The binder covers an exposed strand of a bacterial MOSC domain-containing protein, along with the loop leading into it and a neighbouring helical patch. It is a 69-residue minibinder whose first strand pairs with that target strand, backbone to backbone.

Target sequence: MHLDATALDAGLPEIRRSPADEGTVEMIVRRPDLGLRECLDVGELSTQTGLVGDSWDRRPSRRTEDGGPHPDMQLNLINARLSSLIAAGDEEQRALAGDQLHLDLDLSVENLPAGTRLALGTAVIEVTDQPHTGCAKFRQRFGADAHRFVTHGEGAELRLRGINAKVVQPGTVCVGDVVRKL

Starting binder: SRIVLEVPEPEGLARYAGIPDISRLTPEEYADLREIARRLSAGGPPLSRAEREALLARAREIAAEYRAR

Backbone model:
Amino acid sequence: MHLDATALDAGLPEIRRSPADEGTVEMIVRRPDLGLRECLDVGELSTQTGLVGDSWDRRPSRRTEDGGPHPDMQLNLINARLSSLIAAGDEEQRALAGDQLHLDLDLSVENLPAGTRLALGTAVIEVTDQPHTGCAKFRQRFGADAHRFVTHGEGAELRLRGINAKVVQPGTVCVGDVVRKL
Amino acid sequence: SRIVLEVPEPEGLARYAGIPDISRLTPEEYADLREIARRLSAGGPPLSRAEREALLARAREIAAEYRAR
């Protein structure tokens, strides 16, 4: 079930070929409640709630003064080639990564510095400077080698664990839509 | 849409279906929800879209019975 370091490393060249400017929305996943993942064909993005129906708006954050949800962490984005690799082609396992948007796009800081805007469907999102943390569930689901792969070395440089974004223009996004750097 | 559970436990599925307090279920209702959760859990046998929808419909039926009392 879990890939070892050799198999993961063999996938790195393909991950590095991820598009820089125009990619594809490969998967939309919301988290309606603890322990649930819902794979959507169509998602609504709201400036108020992030991915509509996701539990982000109910998640406390220690980074906010009132303990409410962090406005710069509405959406977790993950590179689609990475999530496909660690799931070994199993879409249900892929959804367990927990990220709401799986994008076939280079998510490295060199390509998508904080403040970069992405158009997807009729919506626009903005990459934020909040780091993606909380890797314990990821390690449990995909194993120690996958966790190390996404947090160290080239995985850290490419931000393979994922990045945070917020919705700046509401709209609808569909699996298969182009994601484009603005 | 397609639901996937992290673990074969019924609590999250129950809340999703509209059952806020799983402790209020009859033993039969609980057993049914637990089996549905097991089948919807990642790592279980592959399910068609129709099979998935039928399992969710059954979970919603249990929730409707719960709310009726």
């Amino acid at each position: 079930m879990h890939l070892d370091a050799t198999a993961l490393d063999a996938g790195l060249p393909e991950i590095r070929r991820s598009p820089a400017d125009e990619g594809t929305v490969e998967m939309i996943v919301r988290r309606p409640d603890l322990g649930l993942r819902e794979c959507l064909d169509v998602g609504e993005l709201s400036t108020q709630t992030g991915l509509v129906g996701d539990s982000w708006d109910r998640r406390p954050s220690r980074r906010t003064e009132d303990g409410g949800p962090h406005p710069d962490m509405q959406l977790n984005l993950i590179n689609a080639r990475l999530s496909s690799l660690i799931a070994a082609g199993d879409e249900e396992q892929r959804a367990l990564a927990g990220d709401q948007l799986h994008l076939d796009l280079d998510l490295s800081v060199e390509n998508l510095p904080a403040g970069t805007r992405l158009a997807l469907g009729t919506a626009v999102i903005e990459v934020t400077d909040q780091p993606h943390t909380g890797c314990a569930k990821f390690r449990q689901r995909f194993g120690a080698d996958a966790h190390r792969f996404v947090t160290h070395g080239e995985g850290a440089e490419l931000r393979l664990r994922g990045i945070n974004a917020k919705v700046v223009q509401p709209g609808t996004v569909c699996v298969g839509d182009v994601v484009r750097k603005l | 849409s397609r639901i996937v559970l992290e673990v074969p436990e019924p609590e999250g599925l129950a809340r999703y279906a509209g059952i806020p307090d799983i402790s209020r279920l009859t033993p039969e209702e609980y057993a049914d929800l637990r089996e549905i959760a097991r089948r919807l859990s990642a790592g279980g046998p592959p399910l068609s879209r129709a099979e998935r929808e039928a399992l969710l419909a059954r979970a919603r039926e249990i929730a409707a019975e719960y709310r009726a009392r």

All structures here are computed predictions, and all outcomes are calculated from their interfaces rather than measured. Each round makes two replacements in the parent sequence, meaning the best design so far.

## Round 1: I3V and V4R

Both positions lie in the binder's first strand. I3 rests on target L36 and E38, while V4 pairs its backbone with target R37 and touches E92. Applied to this binder, the replacements yield a looser predicted binder. No reliable pose emerges. A smaller residue at 3 may weaken packing, or a long, charged one at 4 may fit badly.

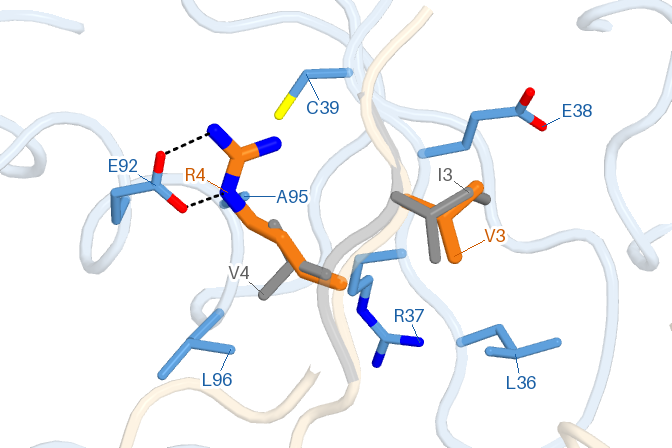
I3V and V4R near target L36, R37, E38 and E92, with old side chains gray, new ones orange and target residues blue. Only one of the repeated predictions is pictured each time, with dashes for its possible hydrogen bonds; only those that persist from model to model count as bonds in the text.

## Round 2: V4R and P27D

V4R now accompanies a replacement at P27, which sits in the binder's second helix without steady target contact. Against the parent sequence, the pair is predicted to leave a poorer binder. The placement is again uncertain, and suspicion falls on the arginine common to both rounds.

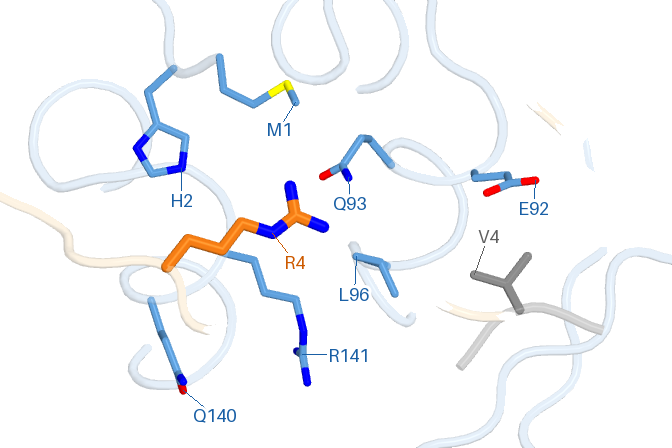
V4R with target E92, Q93, L96 and R141.

## Round 3: Y16L and R52Q

Y16, in the binder's first helix, lies against target P32 and L36 and hydrogen-bonds to E38. R52, in its third helix, forms a salt bridge with target E92. Placed in the parent sequence, the replacements shift predicted binding unfavorably. The model finds no dependable complex. Leucine lacks the hydroxyl and glutamine the charge, so either loss could matter.

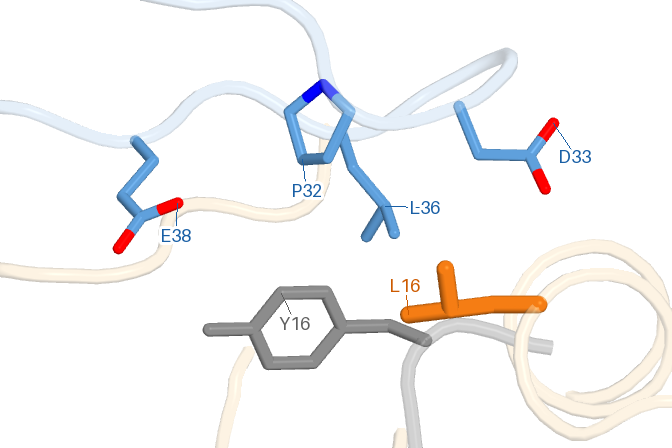
Y16L with target P32, D33, L36 and E38.

## Round 4: R2Y and G12A

R2, just before the binder's strand, pairs its backbone with target C39 and packs against it. G12, in the first helix, only grazes target L34 and L36. With both replacements in place, the binder is predicted to outperform the parent sequence by a wide margin.

Y2 keeps the C39 contacts, and A12 settles against target G35. Binder S1 moves from target E38 to L40 and D41, R15 gains a hydrogen bond to the target's L34 backbone, and I3 leaves L36. Alanine may steady the helix while its methyl fills space beside the target glycine, though the credit cannot be divided. Both replacements carry forward.

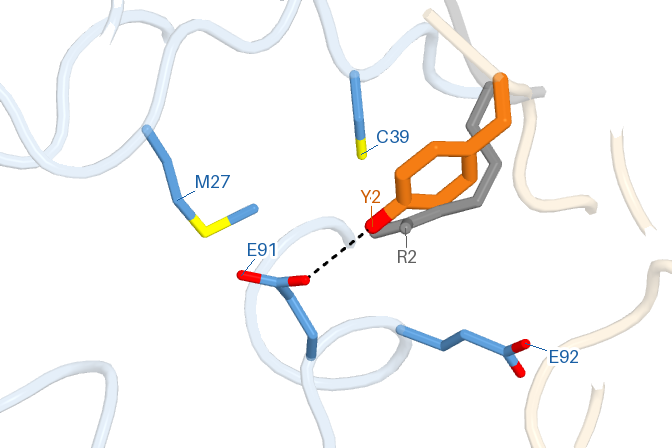
R2Y with target M27, C39, E91 and E92.

## Round 5: V4R and E6I

Binder V4 pairs with target R37 and now touches both E92 and L96. E6, further along the strand, pairs with target G35 and makes salt bridges to R37 and R141. The predicted effect is strongly affinity-reducing. No trustworthy pose results. Crowding by the arginine and loss of the glutamate's charge are both possible causes.

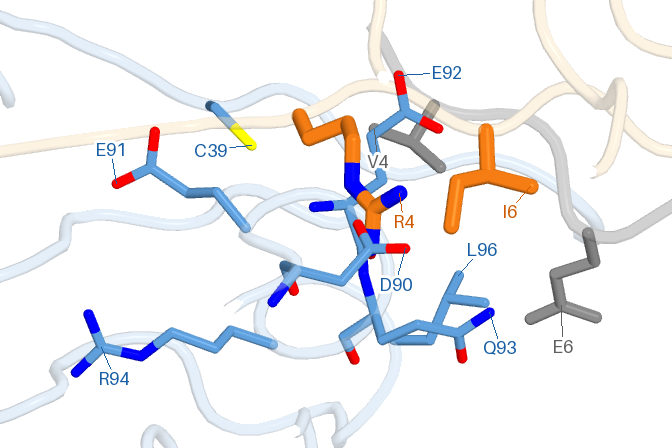
V4R and E6I with target C39, E92, Q93 and L96.

## Round 6: S1N and Y2R

At the binder's N-terminus, S1 touches target L40 and makes a backbone hydrogen bond to D41, while Y2 pairs with C39. These replacements yield a much looser binder in the prediction.

N1 contacts target E38 and L40, and R2 retains C39. Binder A12 trades target G35 for L36, R15 loses its bond to L34, and R49 loses a salt bridge to D41. Several gains of round 4 reverse with alanine still present, hinting that tyrosine contributed to them, though S1N clouds the comparison.

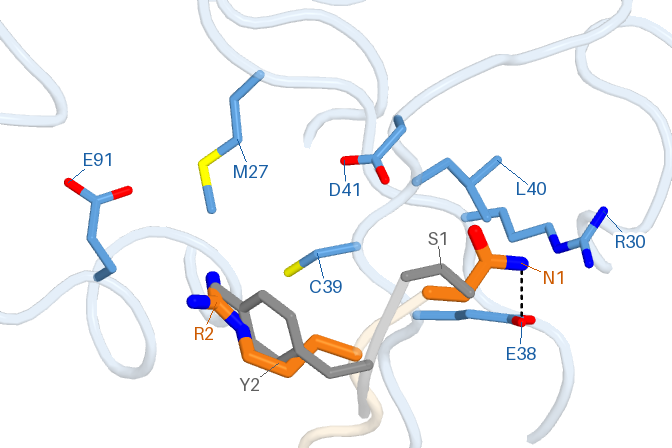
S1N and Y2R with target E38, C39, L40 and D41.

## Round 7: E6I and D32E

Binder E6 bridges to target R37 and R141, whereas binder D32, in the second helix, has no lasting target contact. The pair is predicted to leave binding about unchanged, and the parent sequence stays.

I6 keeps the backbone bond and packing at target G35 without either salt bridge. Binder V4 loses target L96, and Y16 loses P32. The bridges appear dispensable in this pose, perhaps because isoleucine suits a strand well. That makes V4R the likelier problem in round 5.

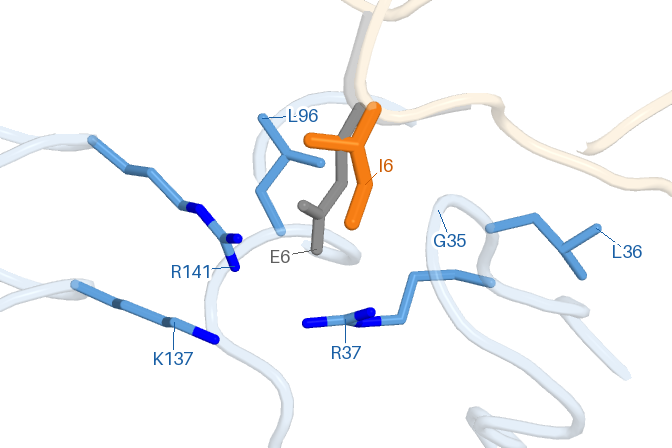
E6I with target G35, R37, L96 and R141.

## Round 8: Y2R and A42V

Binder Y2 lies against target C39, and A42, in a binder loop, against target L96. In the parent sequence, these replacements shift modelled binding unfavorably.

V42 still touches target L96. R2 keeps its backbone bond to C39 but no longer packs there, and binder S1 loses its bond to target D41. Both returns to arginine fare worse, consistent with a preference for the aromatic ring, although neither isolates it.

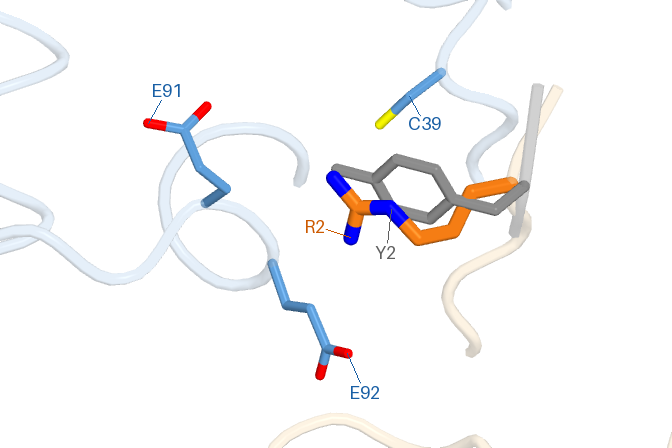
Y2R with target C39, E91 and E92.

## Round 9: V4R and P8L

Binder V4 pairs with target R37 and contacts E92 and L96. P8, in the loop after the binder's strand, has no steady partner. With both replacements, the binder is predicted to far outperform the parent sequence.

The pose shifts, and the strand pairing slides by two residues. Binder Y2 now pairs with target D41, R4 with C39, E6 with R37 and L8 with G35. R4 forms a salt bridge to target E92, while L8 packs against G35, L36, R37 and L96.

Proline has no backbone NH to donate. Leucine supplies one, plus a hydrophobic side chain, which plausibly permits the new register. Arginine, unfavorable in every combination that kept P8, now has a position suited to its charge. Both replacements carry forward.

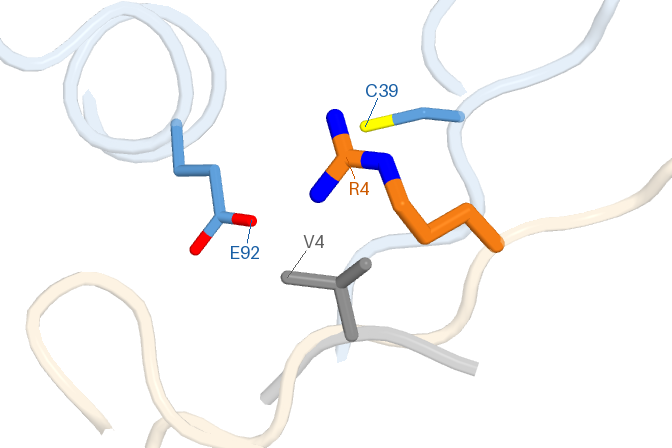
V4R with target C39 and E92.

## Round 10: V7F and L8H

Binder V7, in the strand, touches target L36, and L8 lies among G35, L36, R37 and L96. The computed effect is sharply affinity-reducing. The binder has no convincing placement. Phenylalanine may be too bulky, or histidine too polar for the leucine's site.

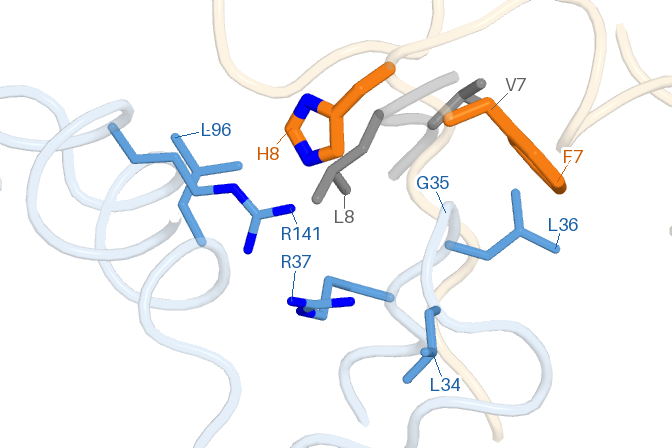
V7F and L8H with target G35, L36, R37 and L96.

## Round 11: A12I and S41H

Binder A12 sits against target D33, G35 and L36, while binder S41, in a loop, just brushes target E92. The replacements yield a far looser predicted binder. The complex cannot be modelled with confidence. A branched isoleucine may crowd the target loop, although histidine could also contribute.

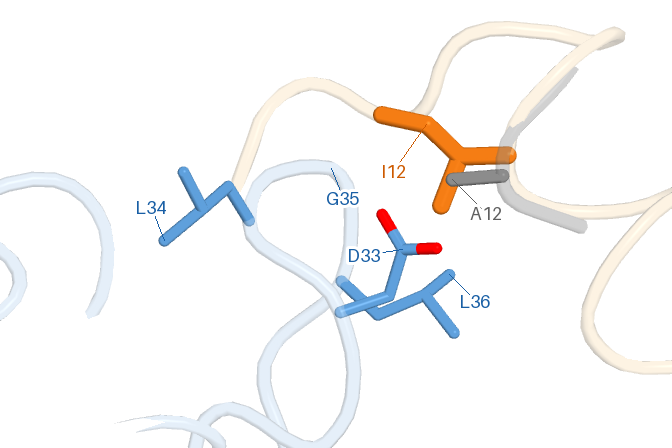
A12I with target D33, L34, G35 and L36.

## Round 12: L5Y and Y16F

Binder L5, in the strand, touches target L36, as does Y16, which also contacts P32 and hydrogen-bonds to E38. Against the parent sequence, the pair is predicted to leave a much poorer binder. No settled pose appears. Phenylalanine keeps the ring but removes the hydroxyl, and tyrosine at 5 may overfill the space around L36.

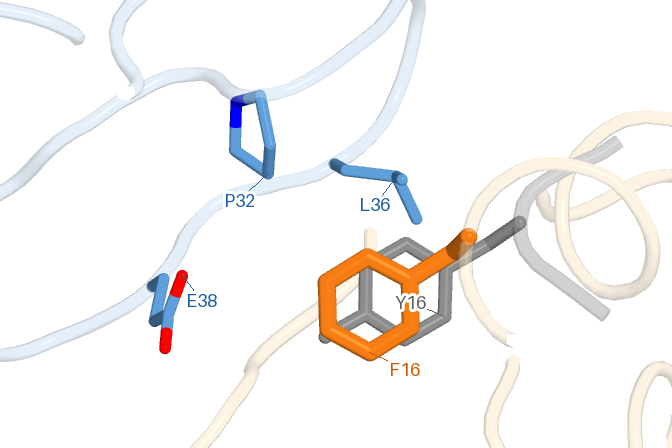
Y16F with target P32, L36 and E38.

## Round 13: Y2V and R4M

Binder Y2 hydrogen-bonds through the backbone to target D41. R4 pairs with target C39 and bridges to E92. Together, the replacements shift predicted binding steeply downward. The pose becomes unreliable. Both new residues could still pair their backbones, so the missing charge or ring is the likelier cause.

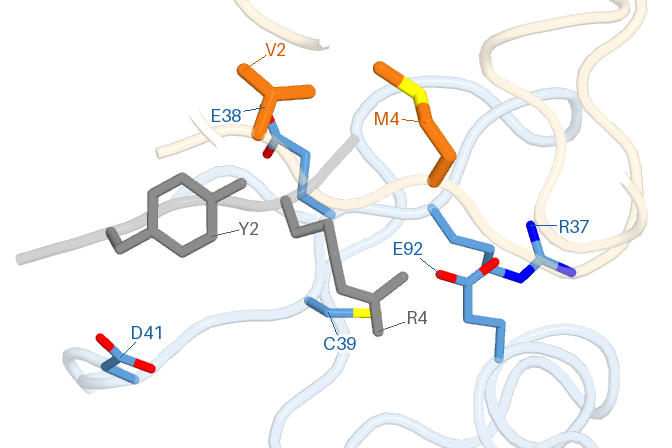
Y2V and R4M with target C39, D41 and E92.

## Round 14: R4E and Y16M

Binder R4 and Y16 engage target E92 and E38, respectively. With both replaced, the binder is expected to fall far short of the parent sequence. No clear arrangement is found. Glutamate would likely repel E92, and methionine cannot reproduce tyrosine's hydrogen bond.

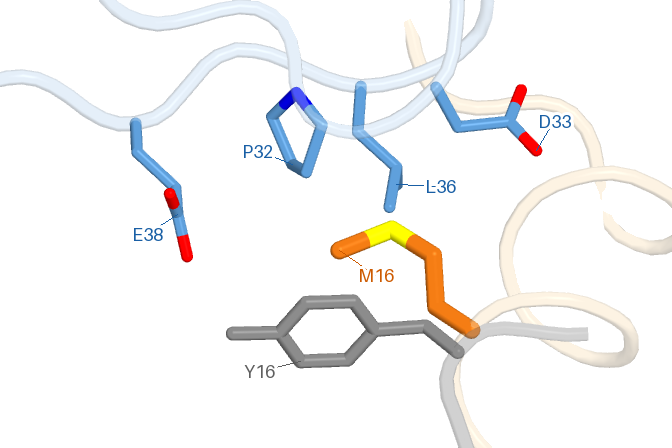
Y16M with target P32, D33, L36 and E38.

## Round 15: Y2R and A12I

Binder Y2 pairs with target D41, and A12 fits against D33, G35 and L36. The pair is modelled as strongly affinity-reducing. The binder's position is unresolved. Each replacement has already appeared in a poorer design, so either or both may be responsible.

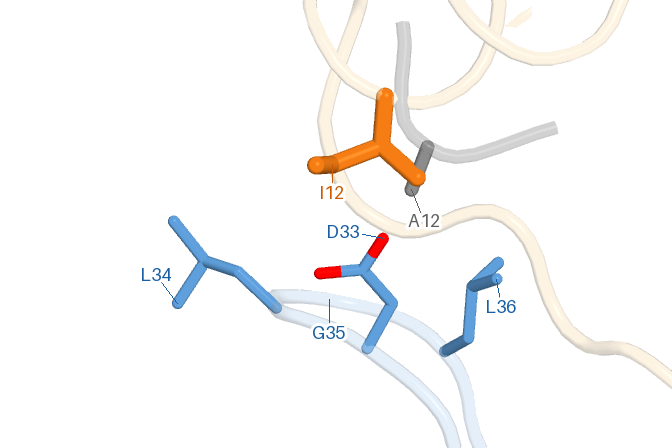
A12I with target D33, L34, G35 and L36.

## Round 16: L5A and V7E

Binder L5 and V7 both press on target L36 from the same face of the strand. Replacing them yields a much looser binder in the prediction. No credible pose remains. Alanine removes hydrophobic surface and glutamate brings charge beside a leucine, probably undermining that patch.

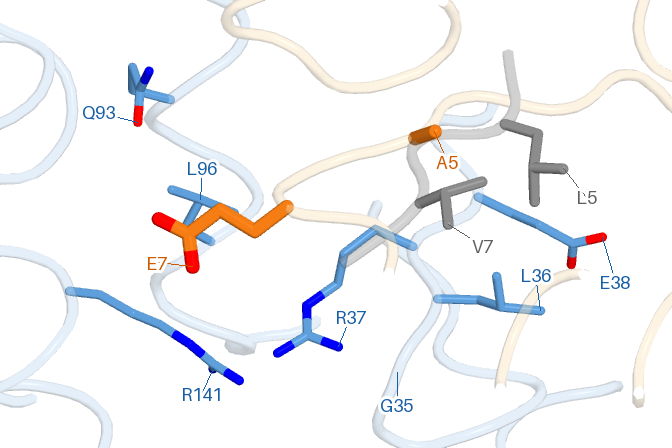
L5A and V7E with target G35, L36, R37 and E38.

## What the predictions favor

The best design comes from round 9. It carries R2Y, V4R, P8L and G12A and is predicted to bind far better than the start.

Final binder: SYIRLEVLEPEALARYAGIPDISRLTPEEYADLREIARRLSAGGPPLSRAEREALLARAREIAAEYRAR

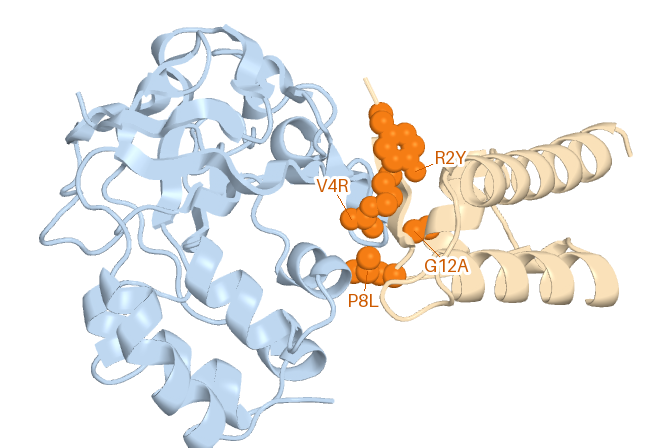
The whole final complex, with the target pale blue, the binder pale orange and side chains that differ from the start as orange spheres.

The predictions favor extended strand pairing, with binder positions 2, 4, 6 and 8 opposite target D41, C39, R37 and G35. Leucine at 8 offers both a backbone donor and packing toward target L96. In this register, arginine at 4 joins binder R52 in meeting target E92. Binder E6 also lies near that glutamate, a like-charge contact left untested.

Target L36 appears to want medium-sized hydrophobic neighbours, supplied by binder L5, V7 and L8. The predictions also favor tyrosine at 2, a small alanine at 12 against the target loop, and tyrosine at 16 with its hydroxyl on target E38.

They disfavor arginine at 4 alongside proline at 8, loss of the positive charge at 4 in the final register, added bulk at 12, and charged or oversized side chains around target L36. Because every round changes two residues, these single-position preferences remain inferences.